# Substitutions in a minibinder against a Streptomyces anti-sigma factor antagonist

The target is an anti-sigma factor antagonist from an unclassified Streptomyces, and the sequence used may be one domain of the protein. The site combines nonpolar and basic helical surfaces with neighbouring loops, including the tryptophan-bearing C-terminal tail.

Target sequence: MANGWTVVEANEEIDIVSAPLVHAAVIRRLAEDHRHFVLDLCSTHFLDSMGLGMIVAVTKRIKTRQGSLRIACSDERLLRVFFLGGLRHIYSFHDSVEQAIAQPPSEEGLAGWPGRRN

Starting binder, 89 residues: SLAERLRRVLEAMLSEGLEVEEFREFPNYIRVRVRVRVRDREITATMRAFLDGSATVVTDEGEELSLQHFAIGVGFIVGYLEDKQERLQ

The two are predicted to dock like this:
Amino acid sequence: MANGWTVVEANEEIDIVSAPLVHAAVIRRLAEDHRHFVLDLCSTHFLDSMGLGMIVAVTKRIKTRQGSLRIACSDERLLRVFFLGGLRHIYSFHDSVEQAIAQPPSEEGLAGWPGRRN
Amino acid sequence: SLAERLRRVLEAMLSEGLEVEEFREFPNYIRVRVRVRVRDREITATMRAFLDGSATVVTDEGEELSLQHFAIGVGFIVGYLEDKQERLQ
Repeated sequence: MANGWTVVEANEEIDIVSAPLVHAAVIRRLAEDHRHFVLDLCSTHFLDSMGLGMIVAVTKRIKTRQGSLRIACSDERLLRVFFLGGLRHIYSFHDSVEQAIAQPPSEEGLAGWPGRRN
Repeated sequence: SLAERLRRVLEAMLSEGLEVEEFREFPNYIRVRVRVRVRDREITATMRAFLDGSATVVTDEGEELSLQHFAIGVGFIVGYLEDKQERLQ
């Protein structure tokens, strides 16, 4: 853990094969009472709808535990995948893990979705 | 095909205990219902996956979402059902 954050490193490609592995890693940490996560996509070069589905799945689990999720990613092509997937306003995006952990977690980590309906 | 793509997403993402209860093809979409049983309770969520790749999801608690891709919808369903599975044990 770093500055109150649990950093989960993603694979270089997040697709049908690897998305379950990232999902399992987050779920394991939740079971260990971690609540505040940075998903490190800085070494990730490919993200498809399966990867987005995985991120949504873990987001729901984290939010229920009143946790936080930040995305570390500087690759504009990957950021576009989030934006085209309709996830633009759900996450805090950061150019690096160092930037993502610079401020400790707050209780407002997952504003907007699905919490806008509650 | 949409059905083949959707089945692959479900196979890849559904965890232990989450089961496809219904997979029904209609001319313009596929309806999928996924369930989990916890003790004597049954928790479900239903998705309609459309030919253009988009989806809608409704949980048994009435939460509704429109999504740009059905894989995102499967992710939402998984998160919802796993949360219920853990909380109700």

All structures and binding outcomes here are computational predictions, with no experimental measurement behind them.

The binder's helix 2 lies across the target from Ser49 to Arg65, flanked by helix 1 and strand 5. Each mutant is made from, and compared with, the best design so far, called the parent.

## Ala71 to Gly, Ile72 to Tyr, Tyr80 to Arg

These helix 2 substitutions give a far poorer predicted binder. In the parent, Ala71 rests on target Ser49 and Met50, Ile72 meets target Leu52, Val56 and Gly85, and Tyr80 grazes target Lys60. The mutant has no reliable pose. Glycine may loosen the helix, tyrosine may crowd a nonpolar patch, and arginine may repel the lysine.

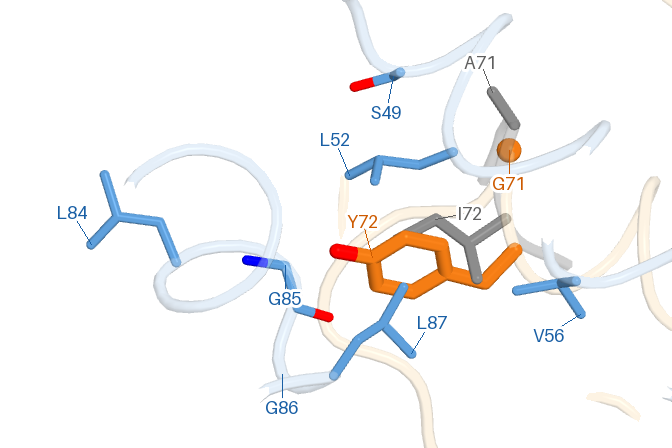
Ile72 to Tyr and Ala71 to Gly, overlaid on the parent's pose near target Ser49, Leu52 and Val56, with old side chains gray, new ones orange and target residues blue. Throughout, dashed lines are the polar contacts of just the one model drawn; a bond that most other predictions lack is treated as absent in the text.

## Glu63 to Leu, Ile72 to Phe, Gly79 to Glu

This mutant is much less likely to bind, by the model, and cannot be placed with confidence. Leucine cannot keep the salt bridge from Glu63, on strand 5, to target Lys60. In helix 2, position 72 again receives a ring, and glutamate adds bulk where Gly79 skims target Ala57, Lys60 and Arg61. Any of these could be responsible.

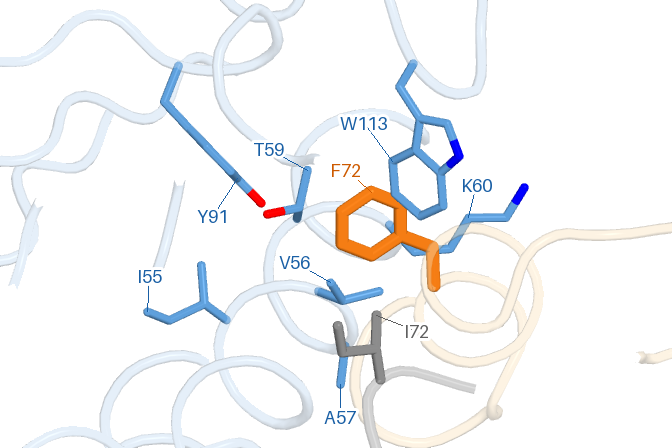
Ile72 to Phe, overlaid on the parent's pose, with target Val56, Lys60 and Trp113.

## Gln68 to Arg

This substitution, in the loop before helix 2, is predicted to be strongly beneficial. Gln68 only packs against target Gly85. Arginine keeps that contact, extends to target Gly86 and hydrogen-bonds to the backbone of target Phe83 and Leu84. Its long, positive side chain probably suits the carbonyl oxygens exposed where a target helix ends. This mutant becomes the parent.

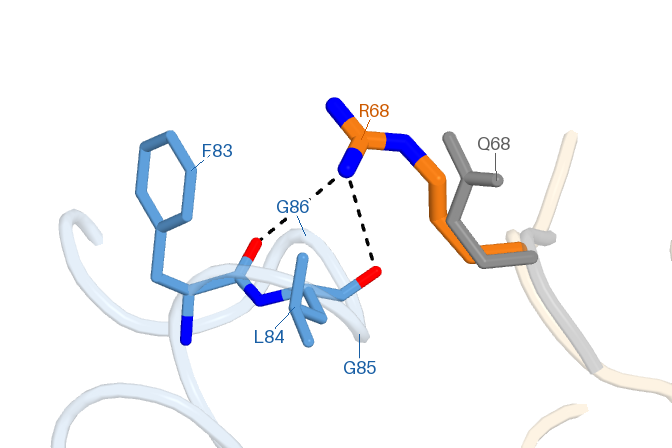
Gln68 to Arg, with target Phe83, Leu84, Gly85 and Gly86.

## Met13 to Phe, Ala71 to Tyr, Gly75 to Ala, Asp83 to Arg

By the score, this mutant is far inferior, and its pose is uncertain. Met13 in helix 1, with Ala71 and Gly75 in helix 2, faces the target helix running from Ser49 to Ala57. Enlarging all three may hold the surfaces apart. Farther along helix 2, Asp83 hydrogen-bonds to target Thr64, and arginine there would bring positive charge near target Arg65.

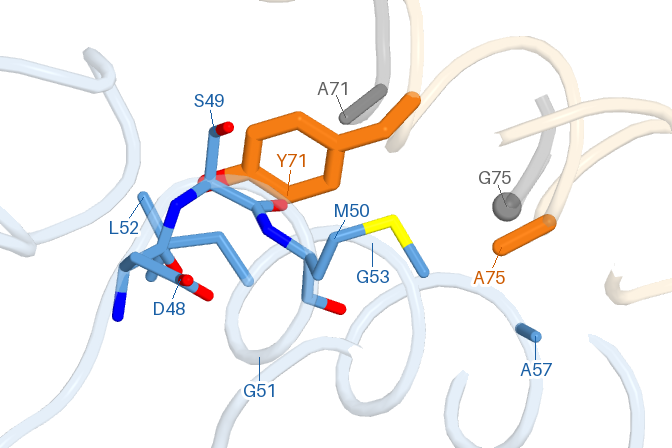
Ala71 to Tyr and Gly75 to Ala, overlaid on the parent's pose, with target Ser49, Met50, Gly53 and Ala57.

## Arg8 to Gln, Glu64 to Asn, Arg68 to Val

Together these substitutions are predicted to be highly deleterious, leaving no dependable pose. Arg8 in helix 1 only brushes target Ile16, and Glu64 on strand 5 has no lasting contact. The likeliest cause is therefore valine at 68, whose side chain cannot replace the arginine's hydrogen bonds to the target backbone.

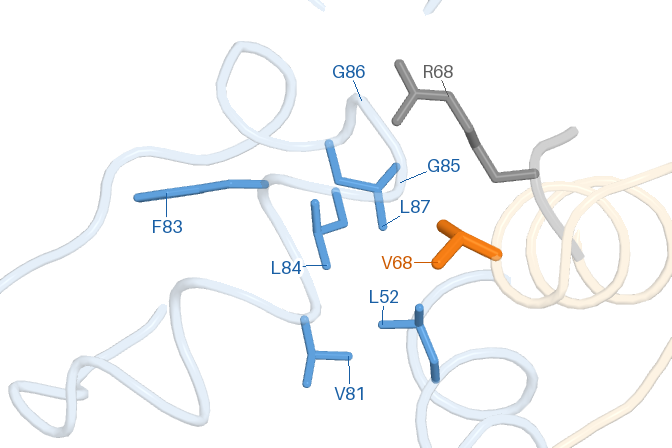
Arg68 to Val, with target Phe83, Leu84, Gly85 and Gly86.

## Phe76 to Leu

Leucine at this helix 2 position makes a much poorer predicted binder. Phe76 packs against target Val56, Lys60 and Trp113, and without it the model finds no convincing pose. Leucine is also hydrophobic, so the ring's size and flat shape probably matter for spanning the target's helix and tail.

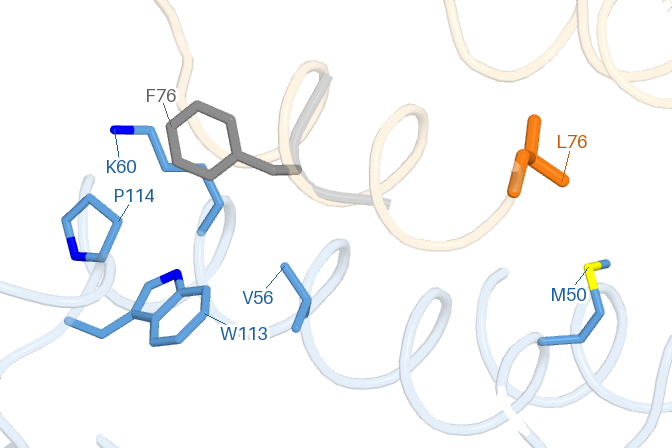
Phe76 to Leu, overlaid on the parent's pose, with target Val56, Lys60 and Trp113.

## Ala12 to Val, Glu16 to Pro, Leu67 to Phe, Ile72 to Leu

This combination is a better predicted binder. In helix 1, Val12 keeps the alanine's contact with target Ile16 and also reaches target Pro20 and Met50. Leu72 occupies the same patch as isoleucine. On strand 5, Phe67 just reaches target Val56, where leucine had no steady partner, and binder Leu65 now meets target Trp113. Loop position 16 stays out of contact.

Fuller nonpolar packing may outweigh the contacts lost elsewhere, including the hydrogen bond from binder Asp83 to target Thr64. No substitution can be credited alone, and all four are carried forward.

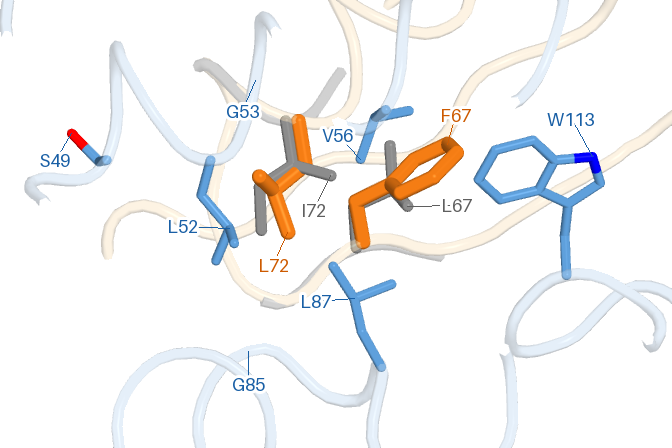
Ile72 to Leu and Leu67 to Phe, with target Leu52, Val56, Gly85 and Trp113.

## Met13 to Leu, Phe70 to Pro, Tyr80 to Phe

By the model, this mutant is more likely to bind. Leu13 touches target Met50 and Gly53 more lightly than methionine does, Phe80 packs on target Lys60 just as tyrosine does, and position 70 has no steady contact either way. These contacts do not explain the gain, though proline may favor the start of helix 2. Elsewhere, binder Asp83 gains a salt bridge to target Arg65, and binder Arg87 a hydrogen bond to the backbone of target Thr64. The mutant becomes the parent.

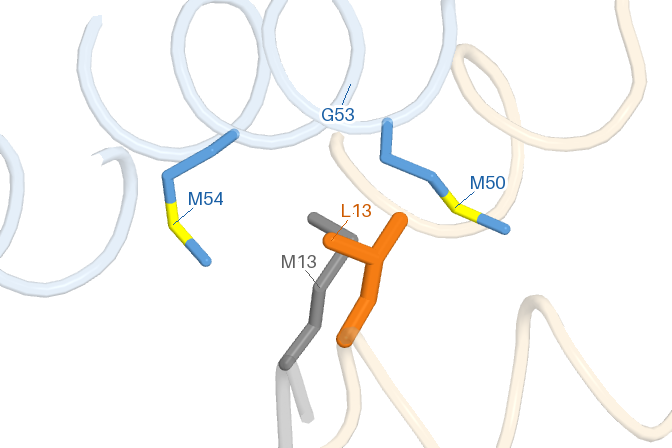
Met13 to Leu, with target Met50, Gly53 and Met54.

## Phe67 to Gln, Arg68 to Gln, Glu82 to Tyr, Glu86 to Met

The result is a far poorer predicted binder with no reliable pose. In the parent, Phe67 packs on target Trp113, and Arg68 bonds to the backbone of target Phe83. Late in helix 2, Glu82 engages target His23 and Arg61, while Glu86 pairs with target Arg61 and Arg65. Removing both acids probably leaves this basic patch poorly matched, but the effects are not separated.

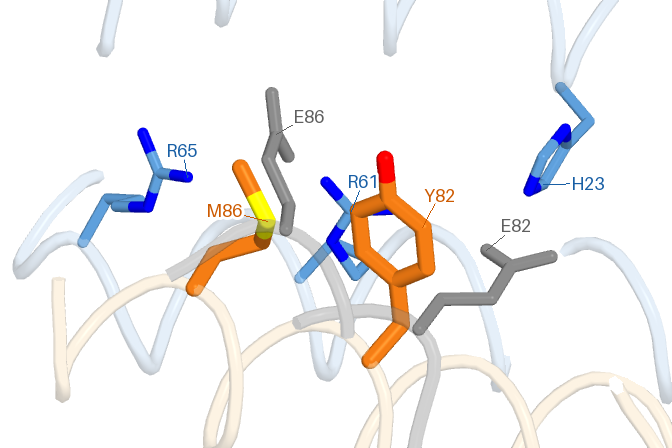
Glu82 to Tyr and Glu86 to Met, overlaid on the parent's pose, with target His23, Arg61 and Arg65.

## Leu65 to Tyr, Phe67 to Val, Arg87 to Met

These substitutions are predicted to be about neutral, and the parent is kept. On strand 5, Tyr65 retains target Trp113 and trades target Arg116 for Pro114 and Asn118, while Val67 loses the phenylalanine's contact with that tryptophan. At the end of helix 2, Met87 gives up the hydrogen bond to target Thr64 but removes a like charge beside target Arg65. Gains and losses may cancel.

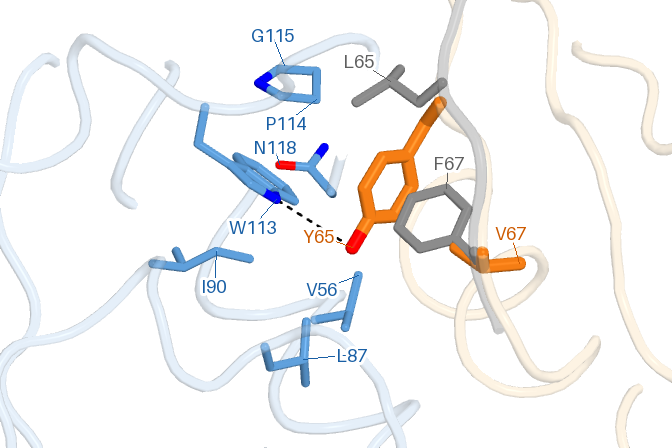
Leu65 to Tyr and Phe67 to Val, with target Trp113, Pro114 and Asn118.

## Gly79 to Trp

Tryptophan here is far inferior by the score. Gly79 lies where helix 2 passes over target Ala57, Lys60 and Arg61, touching them only lightly, and the mutant cannot be confidently docked. The light contact probably reflects the lack of a side chain in a gap too tight for a large ring.

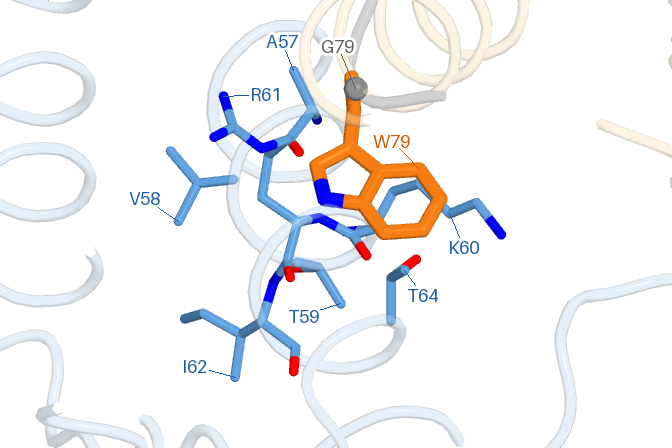
Gly79 to Trp, overlaid on the parent's pose, with target Ala57, Lys60 and Arg61.

## Val9 to Ser, Val12 to Ser, Leu65 to Tyr

This mutant is less likely to bind, by the model. In helix 1, both serines still touch target Met50, and Ser12 still meets target Ile16, but small polar groups suit these nonpolar partners less well than valine. Tyr65 keeps only target Trp113, and the binder loses its Glu63 salt bridge and Arg87 hydrogen bond. Since Tyr65 also appears in the neutral mutant, the serines are the likelier cause.

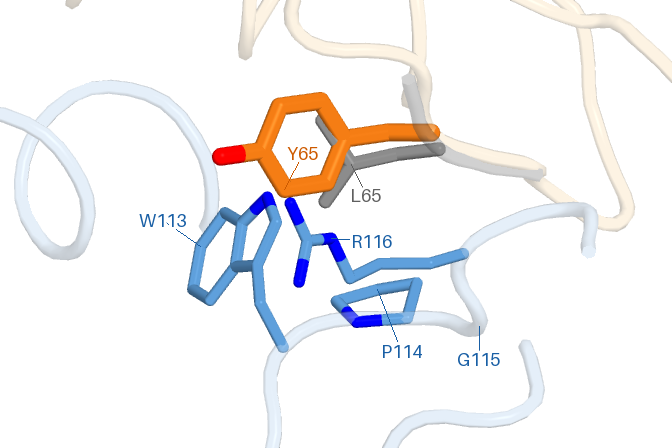
Leu65 to Tyr, with target Trp113, Pro114, Gly115 and Arg116.

## Leu72 to Tyr, Gly75 to Ala, Gly79 to Ala

Enlarging these helix 2 residues is predicted to be strongly deleterious, and no trustworthy pose remains. Leu72 sits among target Leu52, Val56, Gly85 and Leu87, where tyrosine may not fit. The glycines lie over the target helix on either side of its Ala57. Even methyl groups could crowd that approach, although the alanines are not tested apart from the tyrosine.

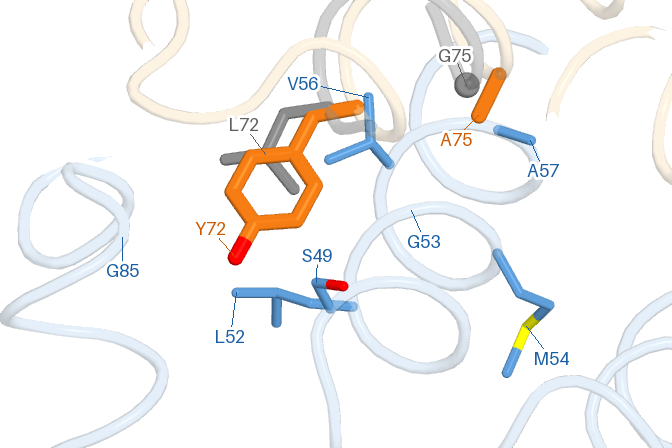
Leu72 to Tyr and Gly75 to Ala, with target Leu52, Gly53, Val56 and Ala57.

## Gly75 to Phe, Gly79 to Tyr, Glu82 to Thr, Arg87 to Asp

Predicted binding is much poorer with this helix 2 set, and the pose is unresolved. Rings at both glycine positions probably collide with the target helix, and threonine cannot keep the salt bridge from Glu82 to target Arg61. Asp87 might complement target Arg65, but any such benefit is hidden.

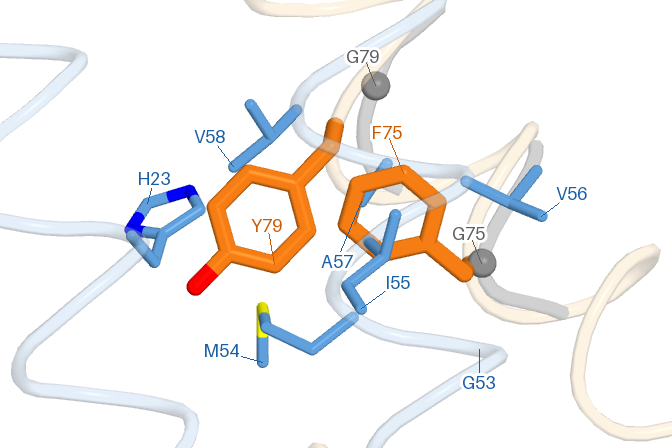
Gly75 to Phe and Gly79 to Tyr, overlaid on the parent's pose, with target Gly53, Val56 and Ala57.

## Glu82 to Tyr

On its own, this substitution yields a far poorer predicted binder. Tyrosine still packs against target Arg61, but the glutamate's salt bridge to that residue and its hydrogen bond to target His23 are gone. Packing apparently cannot substitute for a carboxylate here.

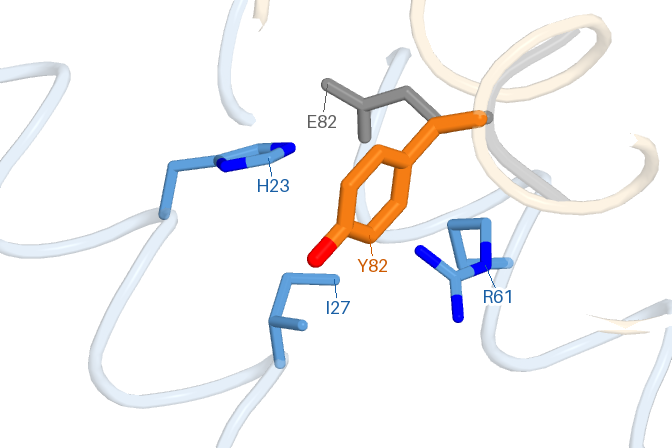
Glu82 to Tyr, with target His23, Ile27 and Arg61.

## Phe80 to Trp

Tryptophan at 80 is inferior by the score. Both rings pack on target Lys60, but the mutant loses the salt bridges from binder Glu63 to that lysine and from binder Asp83 to target Arg65. Asp83 instead hydrogen-bonds to target Thr64. The larger ring may shift nearby side chains enough to break these pairs.

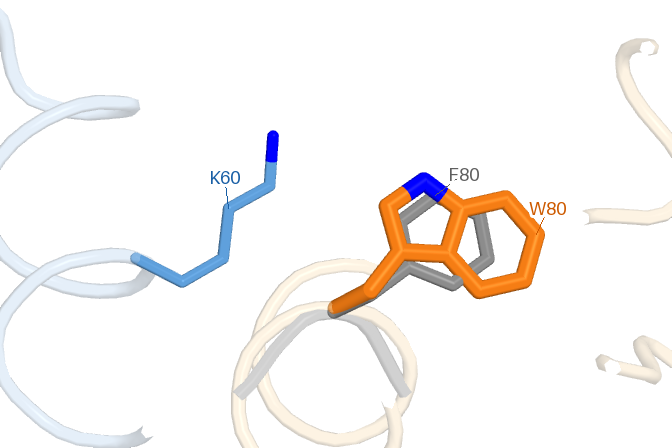
Phe80 to Trp, with target Lys60.

## Leu13 to Val, Arg68 to Lys, Glu82 to Arg, Glu86 to Arg

The model finds this mutant much less likely to bind and gives it no firm pose. Reversing both helix 2 charges sets arginines against target Arg61 and Arg65, so repulsion is a plausible cause. Lys68 keeps its charge but may not reproduce the bond to the backbone of target Phe83. Val13 shortens a residue that only grazes target Met50, Gly53 and Met54.

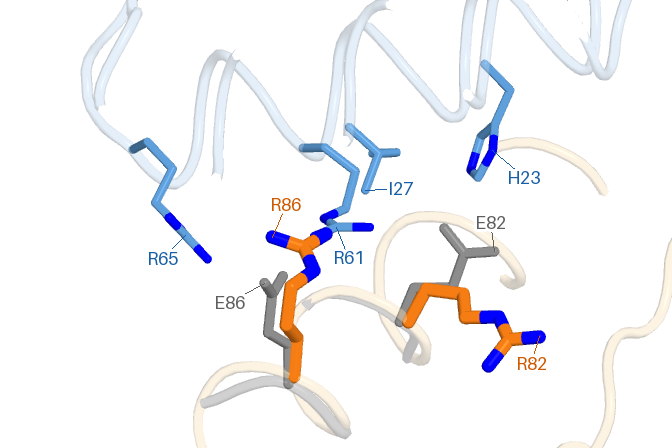
Glu82 to Arg and Glu86 to Arg, overlaid on the parent's pose, with target His23, Arg61 and Arg65.

## Arg87 to His

Histidine is predicted to be roughly neutral, and the parent stays. Arg87 bonds to the backbone of target Thr64 but lies near the like-charged target Arg65. His87 instead packs on and hydrogen-bonds to that arginine, while binder Glu86 loses its salt bridge to it. The exchange appears about even.

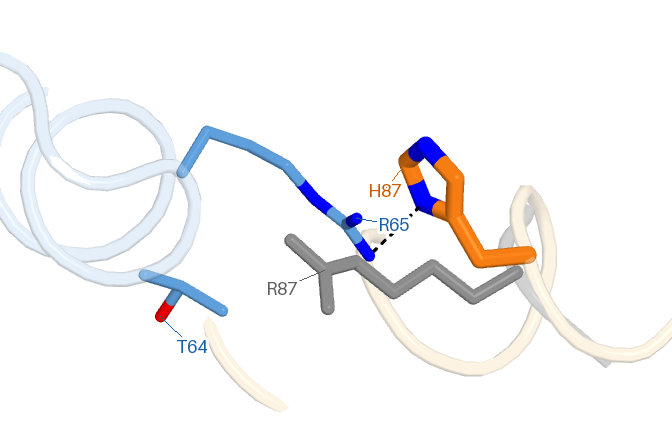
Arg87 to His, with target Thr64 and Arg65.

## The final design and what the target favors

The best design is the mutant that introduces Leu13, Pro70 and Phe80, and it also inherits Val12, Pro16, Phe67, Arg68 and Leu72. It is a far better predicted binder than the start, with a confidently modelled interface.

Final sequence: SLAERLRRVLEVLLSPGLEVEEFREFPNYIRVRVRVRVRDREITATMRAFLDGSATVVTDEGEELSFRHPALGVGFIVGFLEDKQERLQ

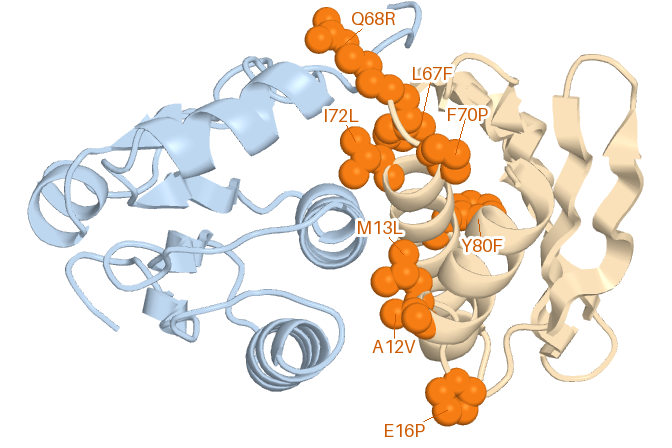
The final complex, with the target pale blue, the binder pale orange and side chains that differ from the start as orange spheres.

The predictions favor three binder residues most clearly, each supported by a single substitution. Arg68 bonds to the target backbone at Phe83, Phe76 spans target Val56, Lys60 and Trp113, and Glu82 engages target His23 and Arg61.

Mostly from combined substitutions, they also favor acids at binder positions 63, 83 and 86, facing target Lys60, Arg61 and Arg65. Valines at binder positions 9 and 12 suit the surface around target Met50 and Ile16, and an aliphatic residue at 72 suits target Leu52 and Val56. Small residues appear preferred at 71, 75 and 79, where helix 2 passes close to the target. Binder positions 65, 67 and 87 seem more tolerant.

The predictions argue against tryptophan at 79 or 80 and, less directly, against rings at 71, 72 or 75, serines at 9 and 12, and positive charge at 82 or 86.